Target, a phospholipase B-like protein from Strongyloidea (possibly one domain of it): MLATWLASVLLITGLVSTTSEGKDERYTYSQMCIVERKLTVLHGFDCREQVAVAKWRNSVNASGWTFLEVETQSKYEPELQAYAAGVLSREVLHYHIQNTAEDYCKNFTQYCKRMNEFVGQNQDYIKEKLASTPRDDTYWSAVNRTYHQLTGLIDGYENRSITPGITYEMHPIL
Starting binder, a 64-residue minibinder: GKKLTLIIMEGPFQDKKTGKTIIILIIILILEDDNGNREYVIQIFIKYDGKFYFFFFYFKIKKN

Folding the sequences together gives this model.
């Protein structure tokens, strides 16, 4: 069964390379914007200084997959981009829950906690592999190099405060 | 700088044979520079029967 999942990953990679320019009515959109030097989440497209945009779709009828895509603007600092992506991933899910009036769940934080738990378990696994793997291993060296960018993503997902206009500092591995 | 694209796909599924829940989370991070060169980080997390499985893929695609 694991070989089947690897084939699925390769197919998903091919599908991800295509980006739609037009707005699909089945997607919910949110943006991270700078407004008067403050990071602000907007759910429309009235954004002059857009750091990132997210689109979200729950494909319950077709596949059971929840799909979220966040795209950032390269002109901003990498840490700010990662932070914006993290915030939008959480804020989009929160917005969806609030839009479903029949959702009895006040458990927005429970959903975010489940996501954080999976990310945290992944971080622990990476730490264990990096400690046990030779430093010249090309695969795990690449993992270590990109890991620091992921801490900015985690901080944004957990909604930790930043000061606009200041370089976002990387946090140690949680 | 580099543009960041984050894709998250999550789907709880049920193993029909055992009735146990399978949780699959796919996280794709794409970094694209001004020349169109891309770095892909793909993480797959599977939780099944109290056990945790992790797959990590990293590769670069250069634009000619």
């Amino acid at each position: 069964m694991l070989a089947t999942w690897l084939a699925s990953v390769l197919l998903i990679t091919g599908l991800v390379s295509t980006t739609s320019e037009g707005k699909d009515e089945r997607y919910t959109y949110s943006q991270m914007c700078i407004v008067e030097r403050k990071l602000t989440v907007l759910h429309g497209f009235d954004c002059r200084e857009q750091v990132a945009v997210a689109k979200w779709r729950n494909s319950v009828n077709a596949s059971g997959w929840t799909f979220l895509e966040v795209e950032t603007q390269s002109k901003y600092e990498p840490e700010l981009q990662a932070y914006a992506a993290g915030v939008l991933s959480r804020e989009v899910l929160h917005y969806h829950i609030q839009n479903t009036a029949e959702d009895y769940c006040k458990n927005f934080t429970q959903y975010c906690k489940r996501m954080n738990e999976f990310v945290g378990q992944n971080q622990d696994y990476i730490k264990e592999k990096l400690a046990s793997t030779p430093r010249d291993d090309t695969y795990w060296s690449a993992v270590n190099r990109t890991y620091h960018q992921l801490t900015g993503l985690i901080d944004g997902y957990e909604n930790r405060s930043i000061t606009p206009g200041i370089t976002y500092e990387m946090h140690p591995i949680l | 700088g580099k543009k960041l694209t984050l894709i998250i796909m999550e789907g709880p599924f049920q193993d029909k044979k055992t009735g146990k829940t399978i949780i699959i989370l796919i996280i794709i991070l794409i970094l694209e520079d001004d020349n169109g060169n891309r770095e892909y980080v793909i993480q797959i997390f599977i939780k099944y029967d109290g056990k945790f499985y992790f797959f990590f893929f990293y590769f670069k695609i250069k634009k000619n």

Where does the binder sit? Its strand 1 runs beside the target strand T66 to T72, and the binder's L4, L6, I8 and E10 share backbone-to-backbone hydrogen bonds with the target's T72, V70, L68 and T66. Next to that pairing, the binder's K3 forms a salt bridge with the target's E71. The other three binder strands lie largely over target helices, where they meet greasy and aromatic residues such as W5, F118, Y139 and V143.

How should the answers be read? Every structure here is modeled, and every verdict on binding is a prediction drawn from a computed score of the interface, not a measurement. Each design is compared with the reference, the best design so far, and its substitutions are carried forward only if it comes out ahead.

What does R38F do, replacing a charged side chain on strand 3 of the starting binder with a large aromatic one?

Result: R38F scores far below the reference, so the starting binder remains the reference. R38 has only a marginal contact with the target's S17, so there is little to lose at this position. The model doesn't settle on a trustworthy placement for F38, and the contacts leave the size of the drop unexplained.

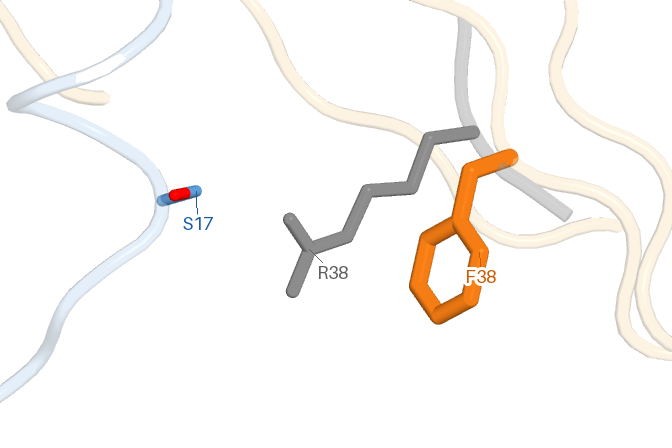
R38F on the binder, with the variant laid onto the earlier design's pose: the old side chain is gray, the new one orange and the target's S17 blue. Here and below, any dashes link polar atoms that lie close in one sampled model; only those that persist from model to model count as bonds in the text.

What does K47H do, also on strand 3, where a long, positively charged side chain gives way to an aromatic ring that is mostly neutral?

Result: K47H is predicted to bind better, and it becomes the new reference. K47 rests against the target's F118, whereas H47 sits against T100. The whole pose shifts as well, bringing the binder's I23 against T100 and L25 against H96. The gain may owe as much to this resettling as to the histidine's own contact.

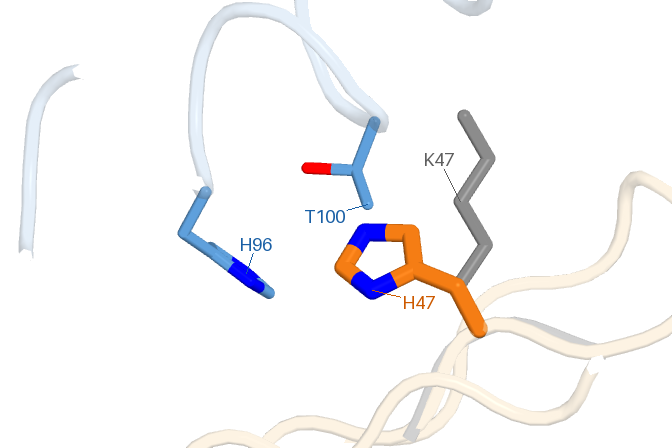
K47H, with the old binder laid onto the new pose, beside the target's H96 and T100.

What does K3E do, reversing the charge at the start of strand 1?

Result: K3E is expected to be a weaker binder, and K47H stays the reference. K3 holds a salt bridge with the target's E71, while E3 places a second negative charge near it. Repulsion between like charges is the likely reason. New contacts elsewhere, including a hydrogen bond from the binder's E10 to N99, don't make up for it in the prediction.

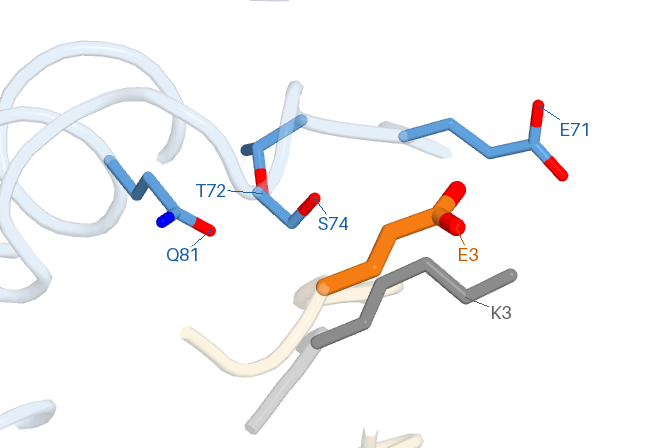
K3E beside the target's E71, T72, S74 and Q81.

What does I8T do, putting a smaller, more polar side chain in the middle of strand 1?

Result: I8T is predicted to destabilize the complex by a large margin, and the reference is unchanged. I8 pairs with the target's L68 through its backbone, and its side chain lies against L68 and L93. No reliable placement emerges for T8, so its contacts can't be read. Threonine offers less greasy surface to two leucines, which probably contributes.

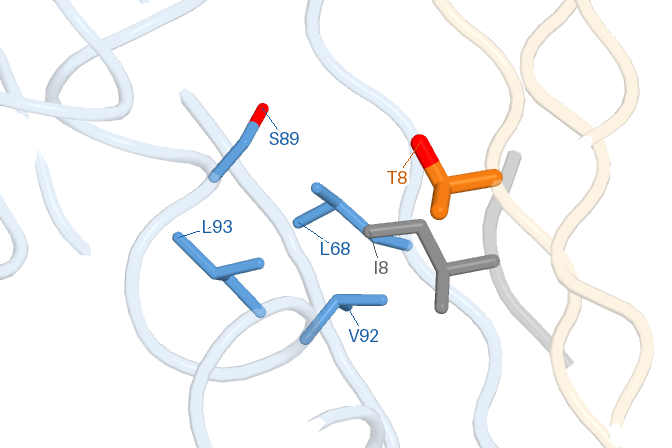
I8T beside the target's L68, S89, V92 and L93.

What do L6Y and E10K do together, one adding a bulky ring to strand 1 and the other reversing a charge there?

Result: the double substitution comes out far behind in the prediction, and K47H remains the reference. L6 pairs with the target's V70 and nestles against it, while E10 pairs with T66 and touches H96. Neither new side chain gets a dependable position in the model. The extra bulk at 6 or the new charge at 10 could be at fault, but this design can't say which.

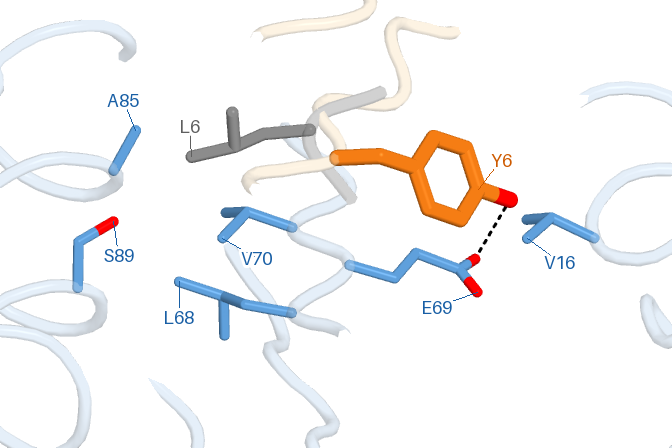
L6Y beside the target's V16, L68, E69, V70, A85 and S89.

What does E10L do, exchanging the charge at position 10 for a greasy side chain of similar size?

Result: E10L scores below the reference, which stays in place. L10 keeps both the backbone pairing with the target's T66 and the contact with H96, and the binder's L31 gains a contact with R145. The listed contacts therefore don't account for the loss. The missing polar group at position 10 is one possible cause.

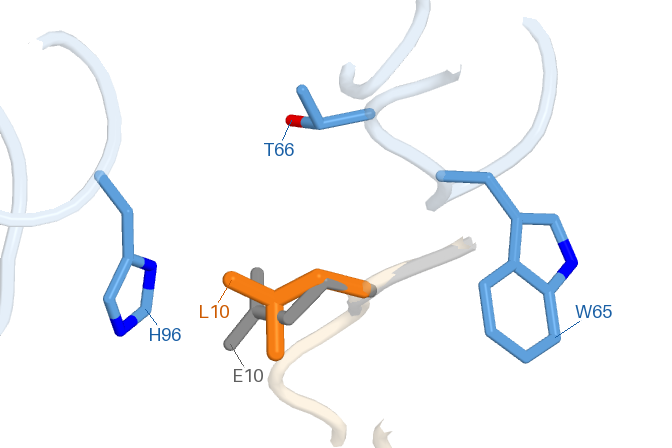
E10L, with the old binder laid onto the new pose, beside the target's W65, T66 and H96.

What do L4V and L25F do together, trimming a side chain on strand 1 and enlarging one on strand 2?

Result: the pair is predicted to bind far worse, and nothing is carried forward. L4 pairs with the target's T72, makes backbone hydrogen bonds to T72 and Q81, and lies against both; L25 touches H96. The model is unsure where V4 and F25 go. A poorer fit in size is plausible at either position, but the two effects can't be separated.

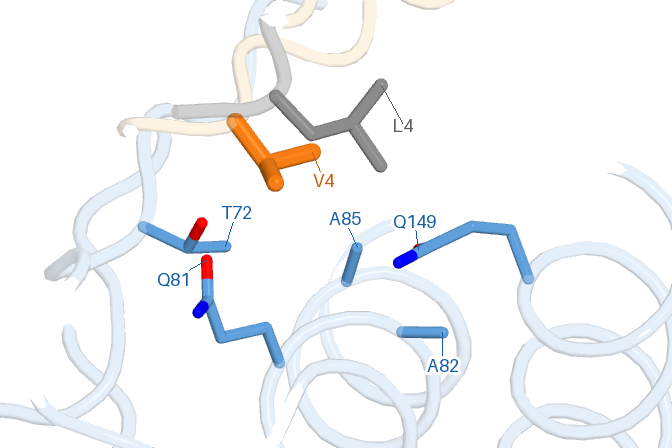
L4V beside the target's T72, Q81, A82, A85 and Q149.

What do E10S and K51F do together, placing a small polar side chain on strand 1 and an aromatic one on strand 4?

Result: this design comes out ahead in the prediction and becomes the new reference, now carrying K47H, E10S and K51F. S10 keeps the backbone pairing with the target's T66 and adds a hydrogen bond to H96. K51 has no lasting contact with the target, while F51 makes a hydrogen bond to Y111 through its backbone, not its ring. New contacts also reach V92 and N99. A small polar residue plausibly suits the spot beside H96, but the gain belongs to the pair.

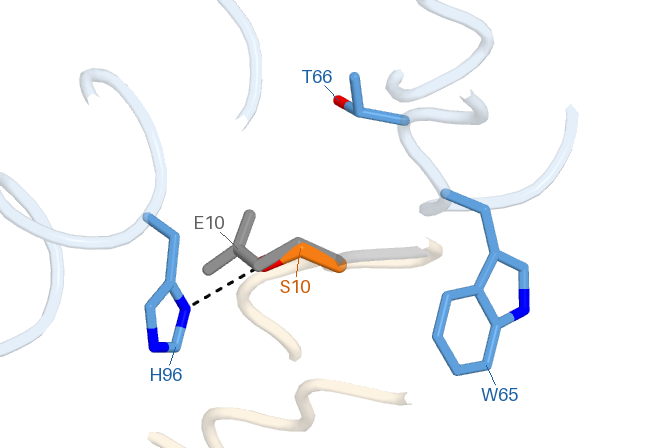
E10S, with the old binder laid onto the new pose, beside the target's W65, T66 and H96.

What does L29Q do, turning a greasy side chain on strand 2 into a polar one of similar length?

Result: L29Q is expected to be a stronger binder, and it joins the reference. L29 lies against the target's Q149. Q29 forms a hydrogen bond with that same residue and also touches R145 and T146. Since these neighbors are polar or charged, a side chain able to hydrogen bond likely suits them better than leucine does.

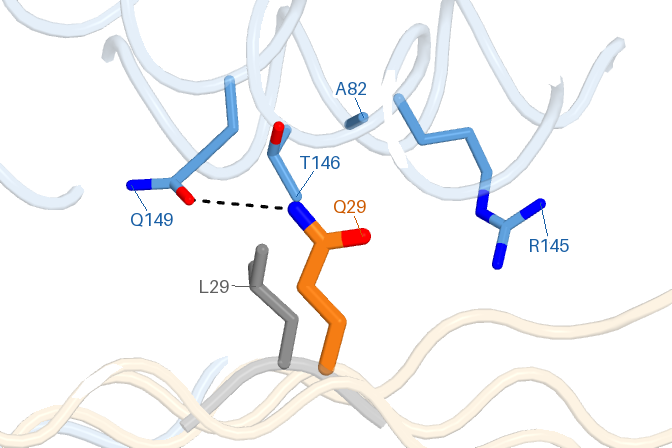
L29Q beside the target's A82, R145, T146 and Q149.

What do L31E and I44H do together, bringing a negative charge to strand 2 and a more polar ring to strand 3?

Result: the pair is predicted to destabilize the complex strongly, and the L29Q design stays the reference. Taken alone, E31 looks promising, with a salt bridge to the target's R145 and a hydrogen bond to Q149 where L31 only rests on R145. Meanwhile I44 gives up its contact with W5, and H44 merely grazes I12. The pose shifts, and contacts with S74 and N99 disappear. The new salt bridge evidently doesn't offset the rest, though the blame can't be divided between the two substitutions.

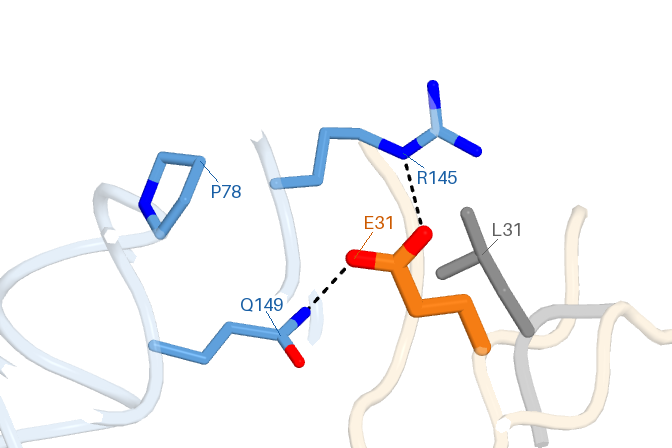
L31E beside the target's P78, R145 and Q149.

What does I7K do, placing a positive charge on strand 1 where a greasy side chain was?

Result: I7K is predicted to bind worse, and the reference holds. I7 lies against the target's F67, while K7 turns up against E69 instead. The opposite charge of E69 doesn't rescue the design, probably because a greasy contact with an aromatic ring is given up. Contacts with Q81 and L93 and a hydrogen bond to T138 are lost elsewhere.

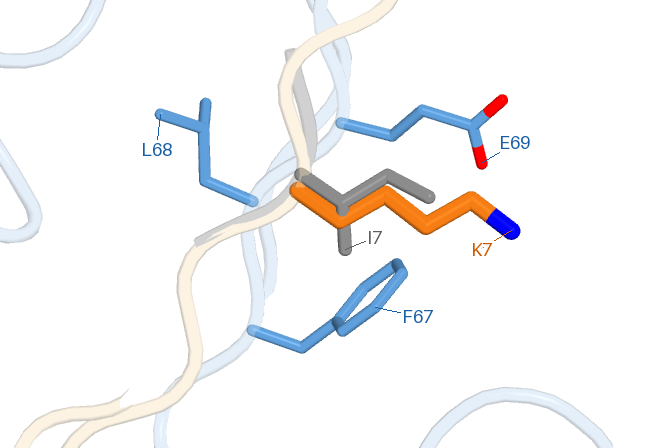
I7K beside the target's F67, L68 and E69.

What does K3V do, removing the charge at position 3 instead of reversing it?

Result: K3V scores far below the reference, which doesn't change. V3 gains a backbone pairing with the target's T72 and still touches S74, but the salt bridge between K3 and E71 is gone. Losing that bridge is the likely common thread with K3E. It doesn't explain why the drop is so large here.

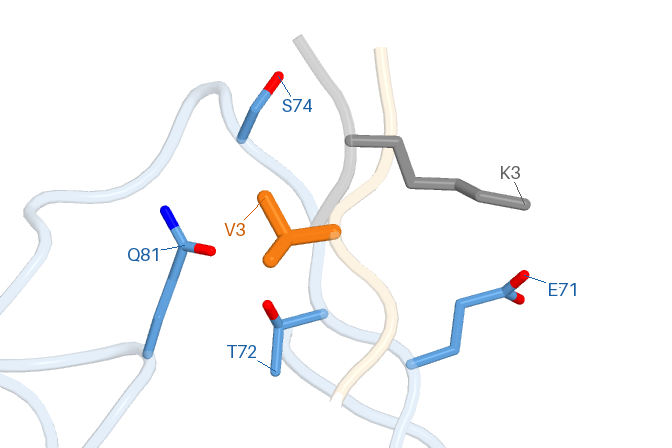
K3V beside the target's E71, T72, S74 and Q81.

What does E39D do, shortening an acidic side chain on strand 3 while keeping its charge?

Result: E39D is predicted to be on a par with the reference, so it isn't carried forward. E39 forms a salt bridge with the target's R145, whereas D39 hardly reaches it, as might be expected of a shorter side chain. The near tie suggests that this bridge adds little to the predicted binding.

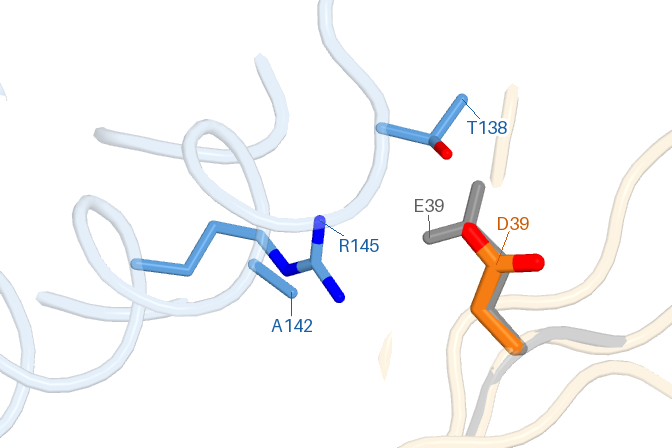
E39D beside the target's T138, A142 and R145.

What do V41A and F52W do together, shrinking a side chain on strand 3 and enlarging an aromatic one on strand 4?

Result: the pair comes out far behind in the prediction, leaving the reference as it was. V41 has only faint contacts with the target's A142 and T146, and A41 keeps just the one with T146. F52 lies against Y111 and M115, while W52 keeps only M115. Contacts with Q81, L93 and W5 are lost elsewhere. Tryptophan may be too large for the spot F52 fills, but V41A could also play a part.

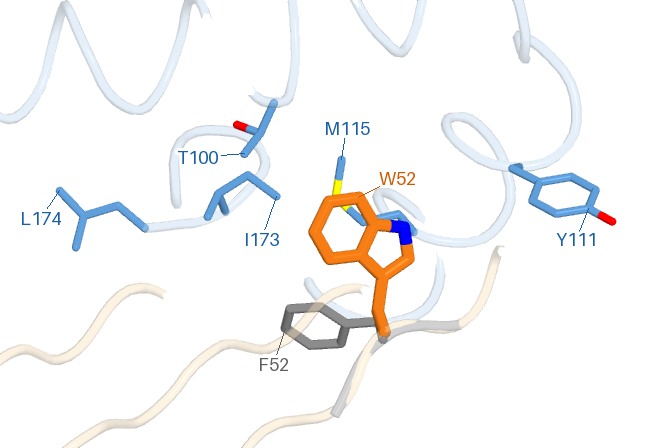
F52W beside the target's T100, Y111, M115, I173 and L174.

What does I44L do, swapping one greasy side chain for another of the same size on strand 3?

Result: I44L scores level with the reference and isn't adopted. I44 lies against the target's W5, and L44 keeps no lasting contact there. Since the prediction hardly moves, that one contact with W5 seems to matter little.

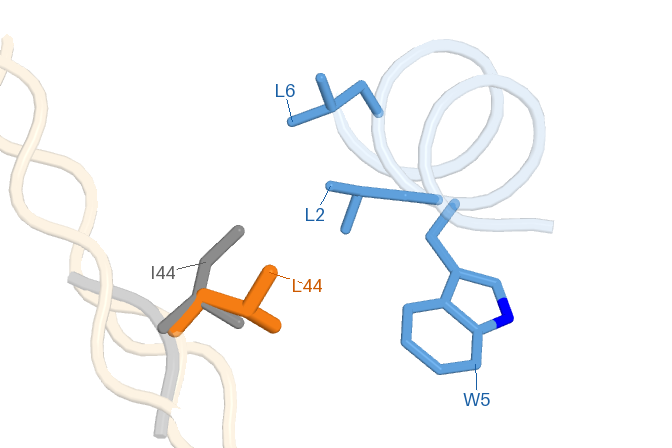
I44L beside the target's L2, W5 and L6.

What do H47K and F51K do together, returning both positions to the lysines of the starting binder?

Result: the pair is expected to be a weaker binder, and the reference stands. H47 touches the target's T100, Y104 and M115. K47 stays against T100 and gains a hydrogen bond to its backbone, but loses the other two. The backbone hydrogen bond from F51 to Y111 also goes, as does the one from the binder's G50 to Y104. Lysine's charge and flexibility may suit this patch poorly, though the pair doesn't show which position matters more.

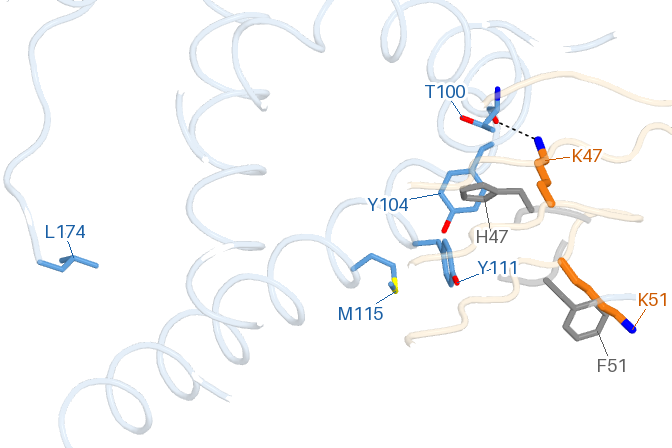
H47K and F51K beside the target's T100, Y104, Y111, M115 and L174.

Which design leads overall? It is the one carrying K47H, E10S, K51F and L29Q, which scores far above the starting binder and has a confidently modeled interface.

Final binder: GKKLTLIIMSGPFQDKKTGKTIIILIIIQILEDDNGNREYVIQIFIHYDGFFYFFFFYFKIKKN

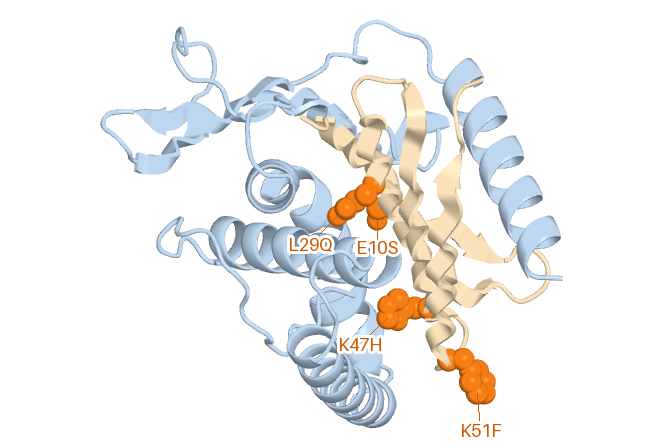
The whole final complex, with the target in pale blue, the binder in pale orange and the side chains that differ from the start as orange spheres.

What does this target want from a binder? The predictions favor a first strand that pairs with T66 to T72 and keeps greasy side chains facing it. At position 8, isoleucine against L68 and L93 far outscores threonine, and at position 7, isoleucine against F67 outscores lysine. Leucines at 4 and 6 look worth keeping, although their replacements were only tried alongside other substitutions.

Which positions call for charge or polarity? Position 3 favors a positive side chain near E71, since both glutamate and valine fall behind there. Position 29 favors glutamine, which can hydrogen bond with Q149. Position 10 seems to suit a small polar serine near H96, but that gain came together with K51F; leucine there does worse than glutamate. Position 47 favors histidine over lysine beside T100. Phenylalanine at 51 has only been tested in pairs, so its own worth is open.

What is best avoided? The predictions speak against a negative charge near E71, a lysine facing F67 and an aromatic ring at position 38. They also advise caution with the pairs L31E and I44H, and V41A and F52W, whose separate effects are unknown. Positions 39 and 44 look more forgiving, at least toward aspartate and leucine. A new salt bridge or hydrogen bond is no guarantee of a better design if the contacts around it are lost.